Substitutions in a minibinder against a GIY-YIG nuclease

The target is a GIY-YIG nuclease family protein from Bacillaceae.

Target sequence: MDKQQLKRDYKQTHTLMGVYTITNLVNSKMYVGSSMDLAKIINRHQFELKFKTHFNKDLQKEWDLYGKDNFSFQILEKIKPEEEIVLDYNDLNKYTNRIRDLEEKWHEALRADDKYVVKI

Starting binder: MEEYKKKAFQQVIDQLKKMLNNDEYEILKESEAAIYFSIGGFEFNAIIDGDIIHLFLDDNEYLLDFDKDDGEAEFEEDSKEELKQFLEENQ

Predicted complex (target, then binder):
Amino acid sequence: MDKQQLKRDYKQTHTLMGVYTITNLVNSKMYVGSSMDLAKIINRHQFELKFKTHFNKDLQKEWDLYGKDNFSFQILEKIKPEEEIVLDYNDLNKYTNRIRDLEEKWHEALRADDKYVVKI
Amino acid sequence: MEEYKKKAFQQVIDQLKKMLNNDEYEILKESEAAIYFSIGGFEFNAIIDGDIIHLFLDDNEYLLDFDKDDGEAEFEEDSKEELKQFLEENQ
Repeated sequence: MDKQQLKRDYKQTHTLMGVYTITNLVNSKMYVGSSMDLAKIINRHQFELKFKTHFNKDLQKEWDLYGKDNFSFQILEKIKPEEEIVLDYNDLNKYTNRIRDLEEKWHEALRADDKYVVKI
Repeated sequence: MEEYKKKAFQQVIDQLKKMLNNDEYEILKESEAAIYFSIGGFEFNAIIDGDIIHLFLDDNEYLLDFDKDDGEAEFEEDSKEELKQFLEENQ
């Protein structure tokens, strides 16, 4: 196993997948999303919002208006890969579908709980 | 946007065009230190922060070293290899 393969194995083994929210604490509006790498996507959102190039225009506008201290990032549910040595890219694609389904379930559950929630 | 940042962002785009073998791109959004753009069906957000350009694609982050005195931008070695592999696997 070459060094590049070992790096990919290590990253995949320690990566947490799942569903997260960004909540505007001023108006209780929740933005729900999912990711194959929760830490990286949250870092990306924070960078994009700070530098004003976030793709979600509503979130960017609220971030600029209320400021970062009025937003909460929360992980709703994590999925750990069942196999610690997932080496095949096709195996990772099955988790993509699971995470999208999990995001939709959380979106529906939050709406059923009368939360103001939109997709990110 | 300052000229040295425009030069740096064009170098990022030019290197990505070569990696993707695609001459077409579209700027989707800009700010004083960032551009959000698409090439070949991939959407990138490139952000200058200090001596680093942070290039975001999906759930991944890639880094370029940036010299604001001459606007030169160069991929960190590990980022270049990882990005090439990601693009090959997702084209």

All structures here are computer models, and their binding effects are predicted, not measured.

Should Asp58Gly/Asp59Glu be adopted, the target is predicted to be held more tightly, and this variant becomes the current lead. Loop position 58 hydrogen-bonds to the target's Arg44 through its backbone, which glycine preserves. Glu59 keeps the hydrogen bonds to the target's Ser35 and Met36 backbone, packs against both residues, and also reaches the Asp37 backbone. Its extra length may help, though glycine's flexibility could too.

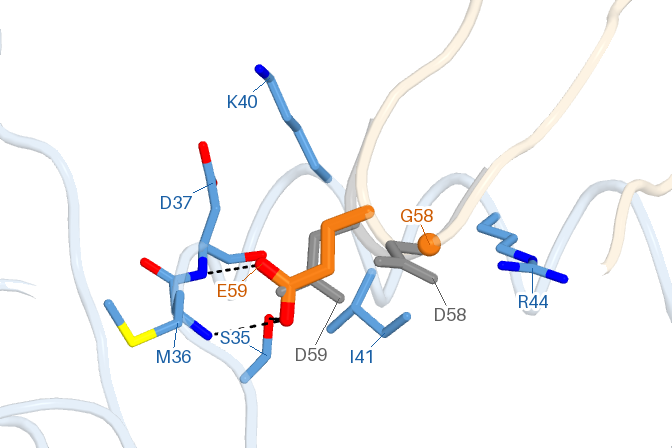
Asp58Gly/Asp59Glu near the target's Ser35, Met36, Asp37 and Arg44, with old side chains gray, new ones orange and target residues blue. Here and below, any dashes link polar atoms that lie close in one sampled model; some don't hold up in repeat predictions, and the text doesn't count them.

Ile47Trp/Glu61Arg greatly weakens predicted affinity. Ile47, on the binder's third strand, nestles against the target's Phe47, Glu48, Phe51 and Thr53, while Glu61 only grazes Asn43. The variant cannot be placed reliably, perhaps because tryptophan overfills the space that isoleucine occupies.

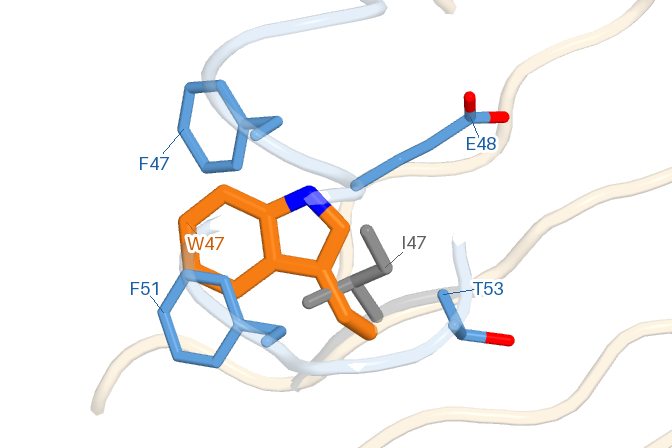
Ile47Trp overlaid on the lead's pose, beside the target's Phe47, Glu48, Phe51 and Thr53.

One would expect Lys29Val/Glu61Lys to bind far more weakly than the current lead. Lys29, on the first strand, lies against the target's Thr53 and hydrogen-bonds to its His54 backbone. No dependable complex emerges. Valine cannot make that side-chain bond, but a positive charge at 61 is again a suspect.

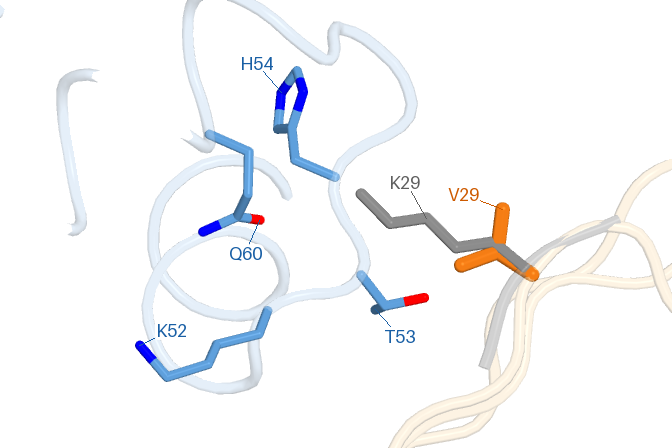
Lys29Val overlaid on the lead's pose, near the target's Thr53 and His54.

For Glu81Ala/Glu82Tyr, the prediction is much weaker binding. On the binder's second helix, Glu81 has no lasting target contact, while Glu82 forms a salt bridge with the target's Lys7. The variant's placement is uncertain, so the cause cannot be traced.

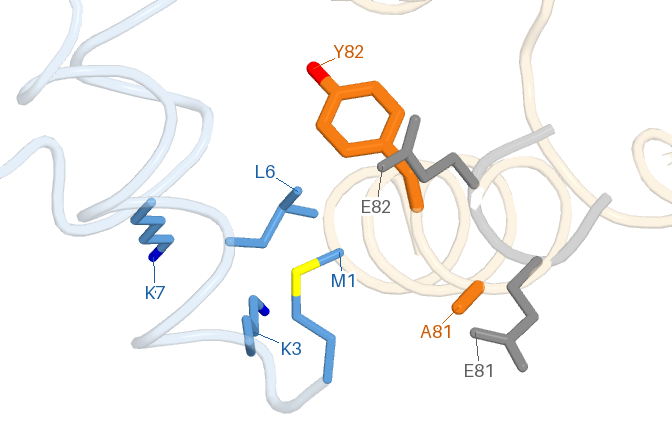
Glu81Ala/Glu82Tyr near the target's Lys3, Leu6 and Lys7.

With Tyr36Arg/Glu82Leu, the target should be held far more tightly, according to the model, and both substitutions enter the current lead. On the second strand, Tyr36 simply rests on the target's Phe55. Arg36 keeps that packing and adds a salt bridge to Glu48 and a hydrogen bond to the Thr53 backbone. The binder's Phe56 also gains packing on Glu48, while its Lys29, Ser31 and Asn45 each shed a contact. Leu82 gives up the Lys7 salt bridge, which therefore seems dispensable. Arginine's reach and charge are the likelier source of the gain, although the pair is not separated.

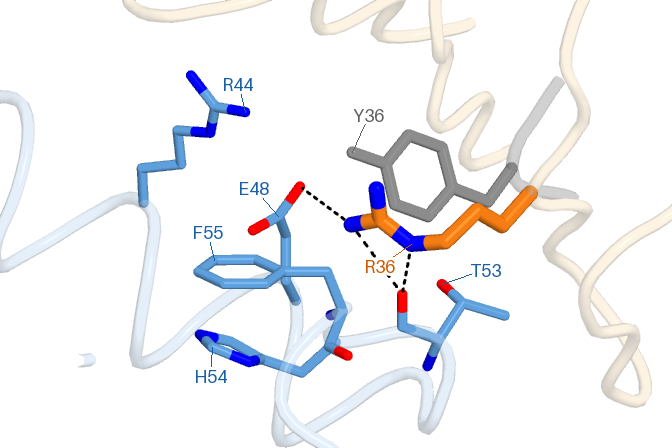
Tyr36Arg among the target's Glu48, Thr53 and Phe55.

Lys18Glu/Leu82Ala leaves predicted affinity about as it is, and the lead stands. Neither helical position steadily touches the target before or after, which suggests that leucine itself matters little at 82.

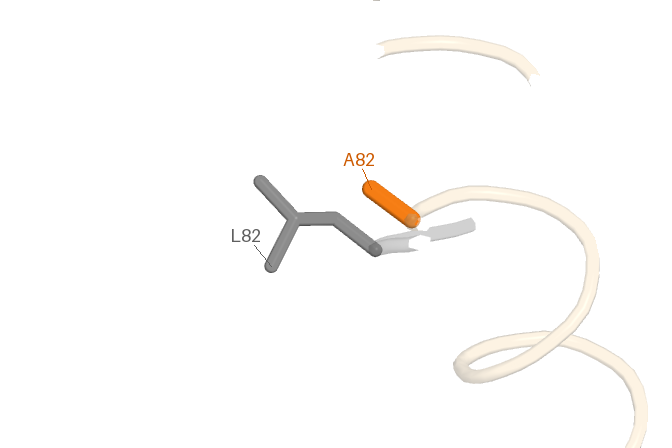
Leu82Ala, with no target residue near enough to draw.

Lys29Asn/Asn45Arg would be expected to bind much more weakly. Lys29 packs on the target's Thr53, and Asn45, on the third strand, hydrogen-bonds to Glu48 and Thr53. The model finds no convincing arrangement for the variant. A second arginine might crowd the site that the binder's Arg36 already serves.

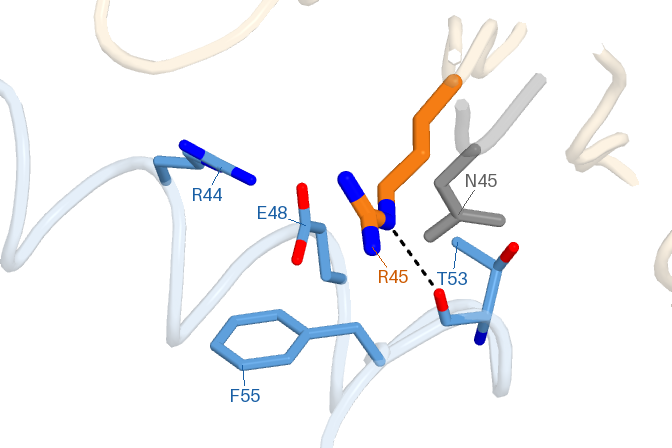
Asn45Arg near the target's Arg44, Glu48 and Thr53.

The computed verdict on Ile47Phe/Gly58Asn is sharply weakened binding. The substitutions affect the packing on the target's Phe47, Glu48 and Phe51 and the loop bonded to Arg44, and no trustworthy pose results. As with tryptophan, an aromatic ring may be too bulky at binder position 47.

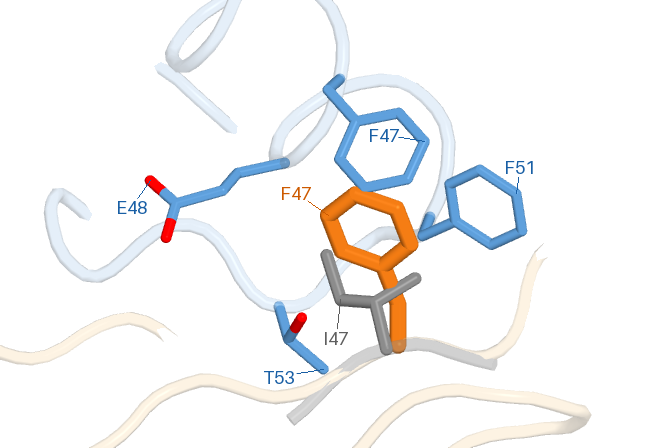
Ile47Phe overlaid on the lead's pose, beside the target's Phe47, Glu48 and Phe51.

Should Glu43Asp/Leu64Phe be adopted, the modelled hold becomes far weaker. Strand position 43 goes from brushing the target's Phe55 to brushing Arg44, and position 64, on the fifth strand, makes no stable contact either way. Packing on the target's Glu48 passes from the binder's Phe56 to Asn45. These small shifts do not explain so large a loss.

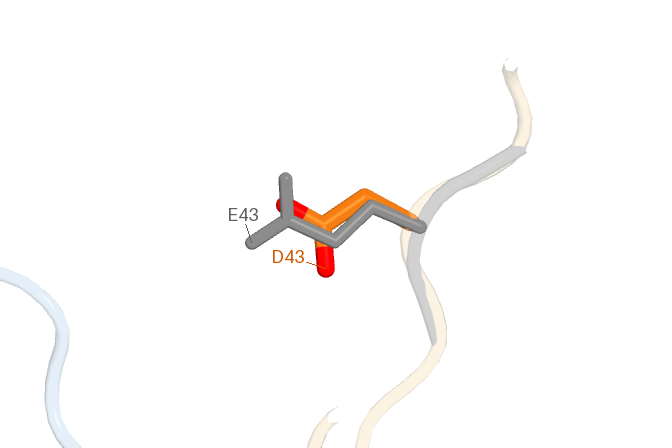
Glu43Asp, with the lead overlaid on the new pose and no target residue near enough to draw.

Arg36His/Asp49Asn severely reduces predicted affinity. The variant has no well-defined placement. Histidine is shorter than arginine and mostly uncharged, so it probably cannot replace the salt bridge to the target's Glu48. Asn49 also removes a charge from the third strand beside the target's Phe47 and Phe51.

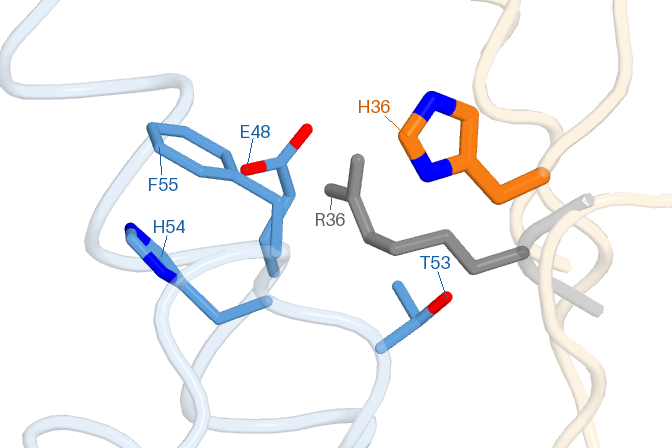
Arg36His near the target's Glu48, Thr53 and Phe55.

One would expect Lys29Tyr/Glu89Phe to bind far less tightly than the current lead. Tyr29 keeps the packing on the target's Thr53, adds packing on Lys57 and hydrogen-bonds to the Lys52 backbone. Meanwhile, helix residue Glu89 had bonded to and packed on the target's Tyr89, and Phe89 does neither. The binder's Ser31 and Ile47 gain packing, while Phe56 leaves the target's Glu48. Added contacts need not mean a better design, though either substitution could be responsible.

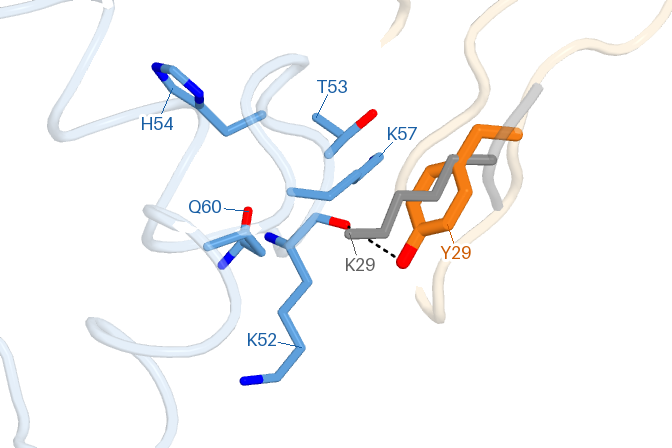
Lys29Tyr near the target's Lys52, Thr53 and Lys57.

For Lys29Asn/Glu43Ile, the prediction is weaker binding. Asn29 only skims the target's Lys52 and Thr53, Ile43 loses the faint touch on Phe55, and the binder's Phe56 comes off Glu48. Lysine's long, flexible chain may lie along Thr53 better than the alternatives do.

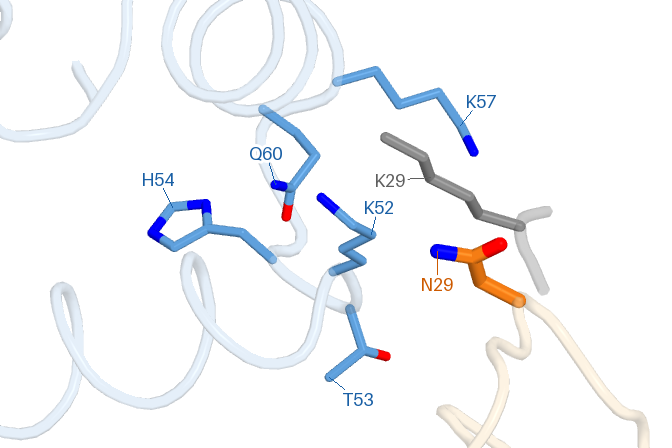
Lys29Asn near the target's Lys52 and Thr53.

With Arg36Val/Glu59Gln, the target is expected to be held much more loosely. No credible pose is obtained. Valine cannot supply arginine's bonds to the target's Glu48 and Thr53, whereas glutamine could in principle keep the hydrogen bonds to Ser35 and Met36. Position 36 is thus the stronger suspect.

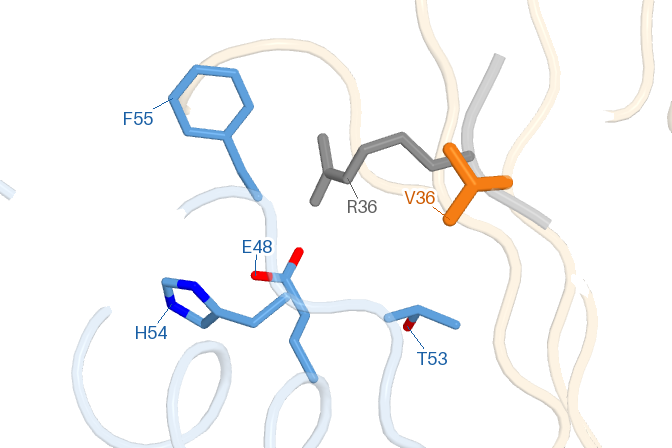
Arg36Val near the target's Glu48, Thr53 and Phe55.

Asn45Ser/Gly58Asp leaves predicted affinity essentially unchanged and is not carried forward. Ser45 loses the bonds to the target's Thr53 but still bonds to Glu48 and now packs on it. Asp58 keeps the backbone bond to Arg44. Elsewhere, the binder's Lys29, Ser31 and Glu59 gain contacts as Asp49 and Phe56 lose some. A small polar residue seems sufficient at 45, and glycine is apparently not essential at 58.

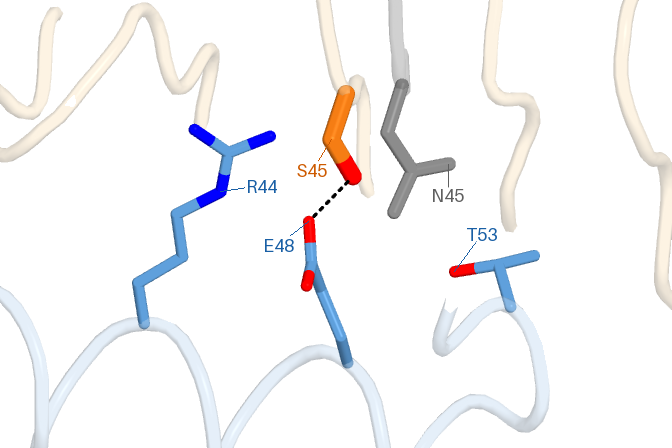
Asn45Ser near the target's Glu48 and Thr53.

Arg36Val/Gly58Tyr would be expected to bind far more weakly. Val36 merely packs on the target's Thr53, with no salt bridge, hydrogen bond or Phe55 contact. The binder's Ala34 and Phe56 also lose packing. Tyr58 retains the backbone bond to the target's Arg44, which again points toward the missing arginine at 36.

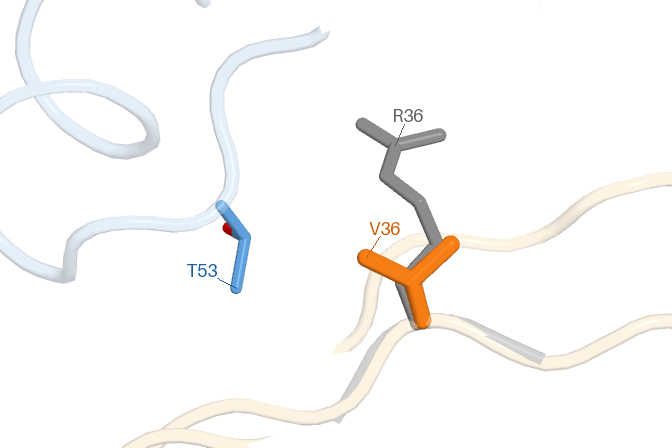
Arg36Val beside the target's Thr53, with the lead overlaid on the new pose.

The computed verdict on Arg36Leu/Glu43Ile is weakened binding. Leu36 still rests on the target's Phe55 but makes neither of arginine's polar contacts. Ile43 has no steady partner, and the binder's Lys29 slips off the target's Thr53. The loss is milder than in the valine variants, possibly because leucine reaches Phe55.

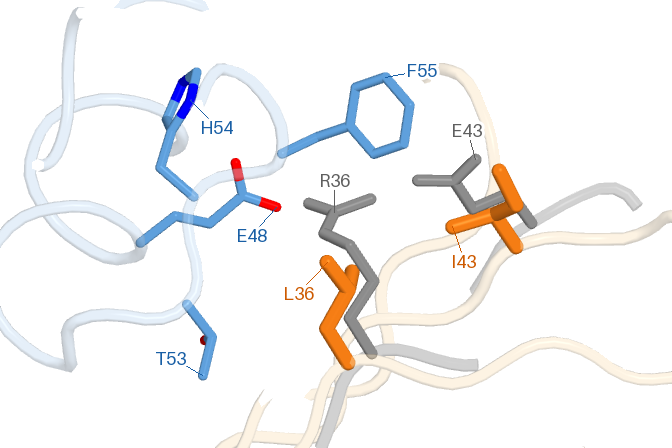
Arg36Leu/Glu43Ile near the target's Glu48, Thr53 and Phe55.

Should Arg36Asp/Ile48Lys be adopted, the predicted grip becomes far weaker. The model cannot settle on a complex. Aspartate would put a negative charge near the target's Glu48, plausibly turning attraction into repulsion. The binder's Ile48 hardly contacts the target's Phe51, but lysine there could disturb the third strand.

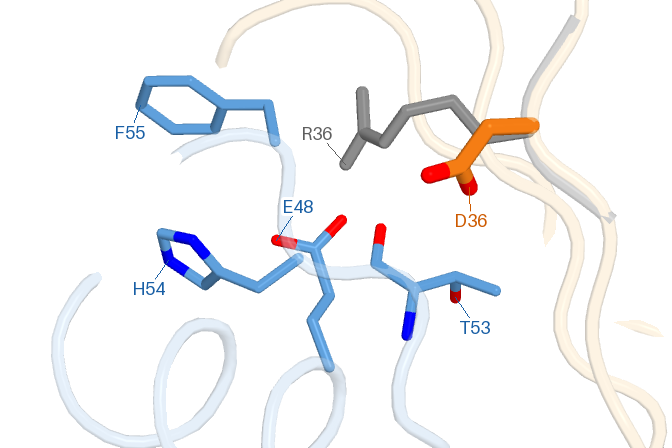
Arg36Asp overlaid on the lead's pose, near the target's Glu48, Thr53 and Phe55.

Ala8Ile/Ile52Lys improves predicted affinity, and both substitutions join the current lead. Neither position, on the first helix and fourth strand respectively, makes a lasting target contact before or after. The contacts do not explain the gain, which may come indirectly through the binder's fold.

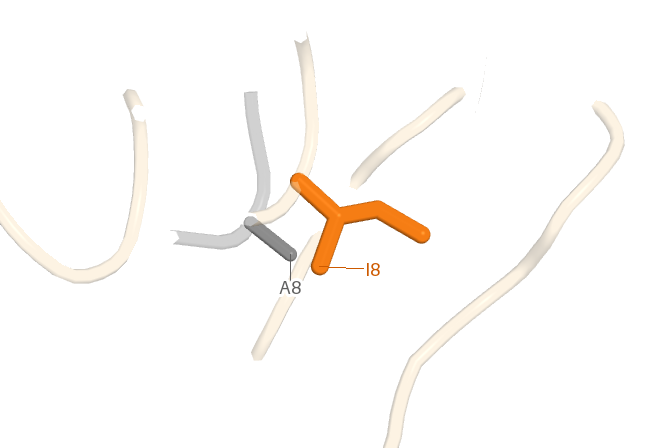
Ala8Ile, with no target residue near enough to draw.

One would expect Asp49Tyr/Gly58Asp to bind much more weakly, so the lead is retained. Tyr49 packs on the target's Phe47 and Phe51 just as aspartate does, and Asp58 keeps the backbone bond to Arg44, so the contacts reveal no cause. Since Asp58 is tolerated alongside Ser45, suspicion falls on position 49, where both replacements remove a negative charge.

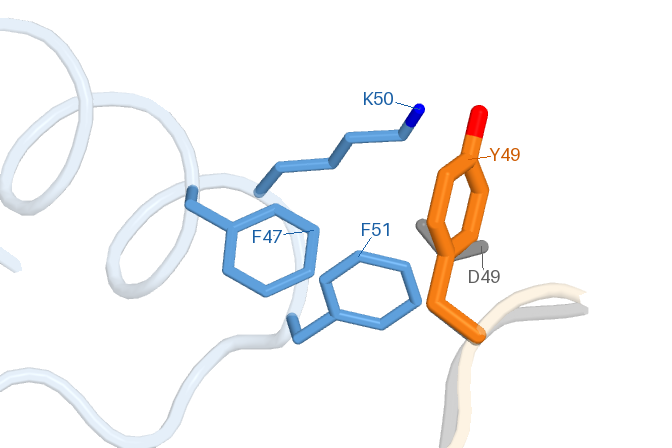
Asp49Tyr near the target's Phe47, Lys50 and Phe51.

The best design carries Ala8Ile/Tyr36Arg/Ile52Lys/Asp58Gly/Asp59Glu/Glu82Leu. It is predicted to bind far more tightly than the starting binder, through a confidently modelled interface.

Final binder: MEEYKKKIFQQVIDQLKKMLNNDEYEILKESEAAIRFSIGGFEFNAIIDGDKIHLFLGENEYLLDFDKDDGEAEFEEDSKELLKQFLEENQ

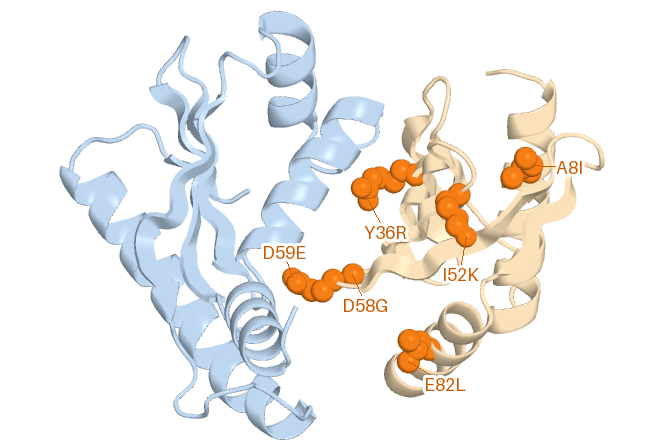
The final complex, with the target pale blue, the binder pale orange and side chains that differ from the start as orange spheres.

The predictions favor a binder whose strands cover the target's Arg44, Phe47, Glu48, Phe51 and the loop from Thr53 to Phe55. The clearest preference is for arginine at binder position 36, which pairs with the target's Glu48, bonds to the Thr53 backbone and packs on Phe55. Beside it, a small polar residue at 45, asparagine or serine, bonds to Glu48.

The target's Phe47 and Phe51 are best met by isoleucine at 47 and aspartate at 49, supported by the binder's Ala33, His54 and Phe56, while Ser31 bonds to the Phe51 backbone. The binder's Lys29 and Ala34 cover the target's Thr53. In the binder's loop, position 58 bonds to the target's Arg44 through its backbone and accepts glycine or aspartate. Glutamate is retained at 59, where in the final model its backbone bonds to the target's Lys40.

The predictions disfavor shorter, uncharged or acidic replacements for Arg36, aromatic rings at 47 or 49, arginine at 45, a positive charge at 61, and the tested replacements for Lys29 and Glu43. Because every variant pairs two substitutions, these preferences remain inferences, firmest where several variants agree.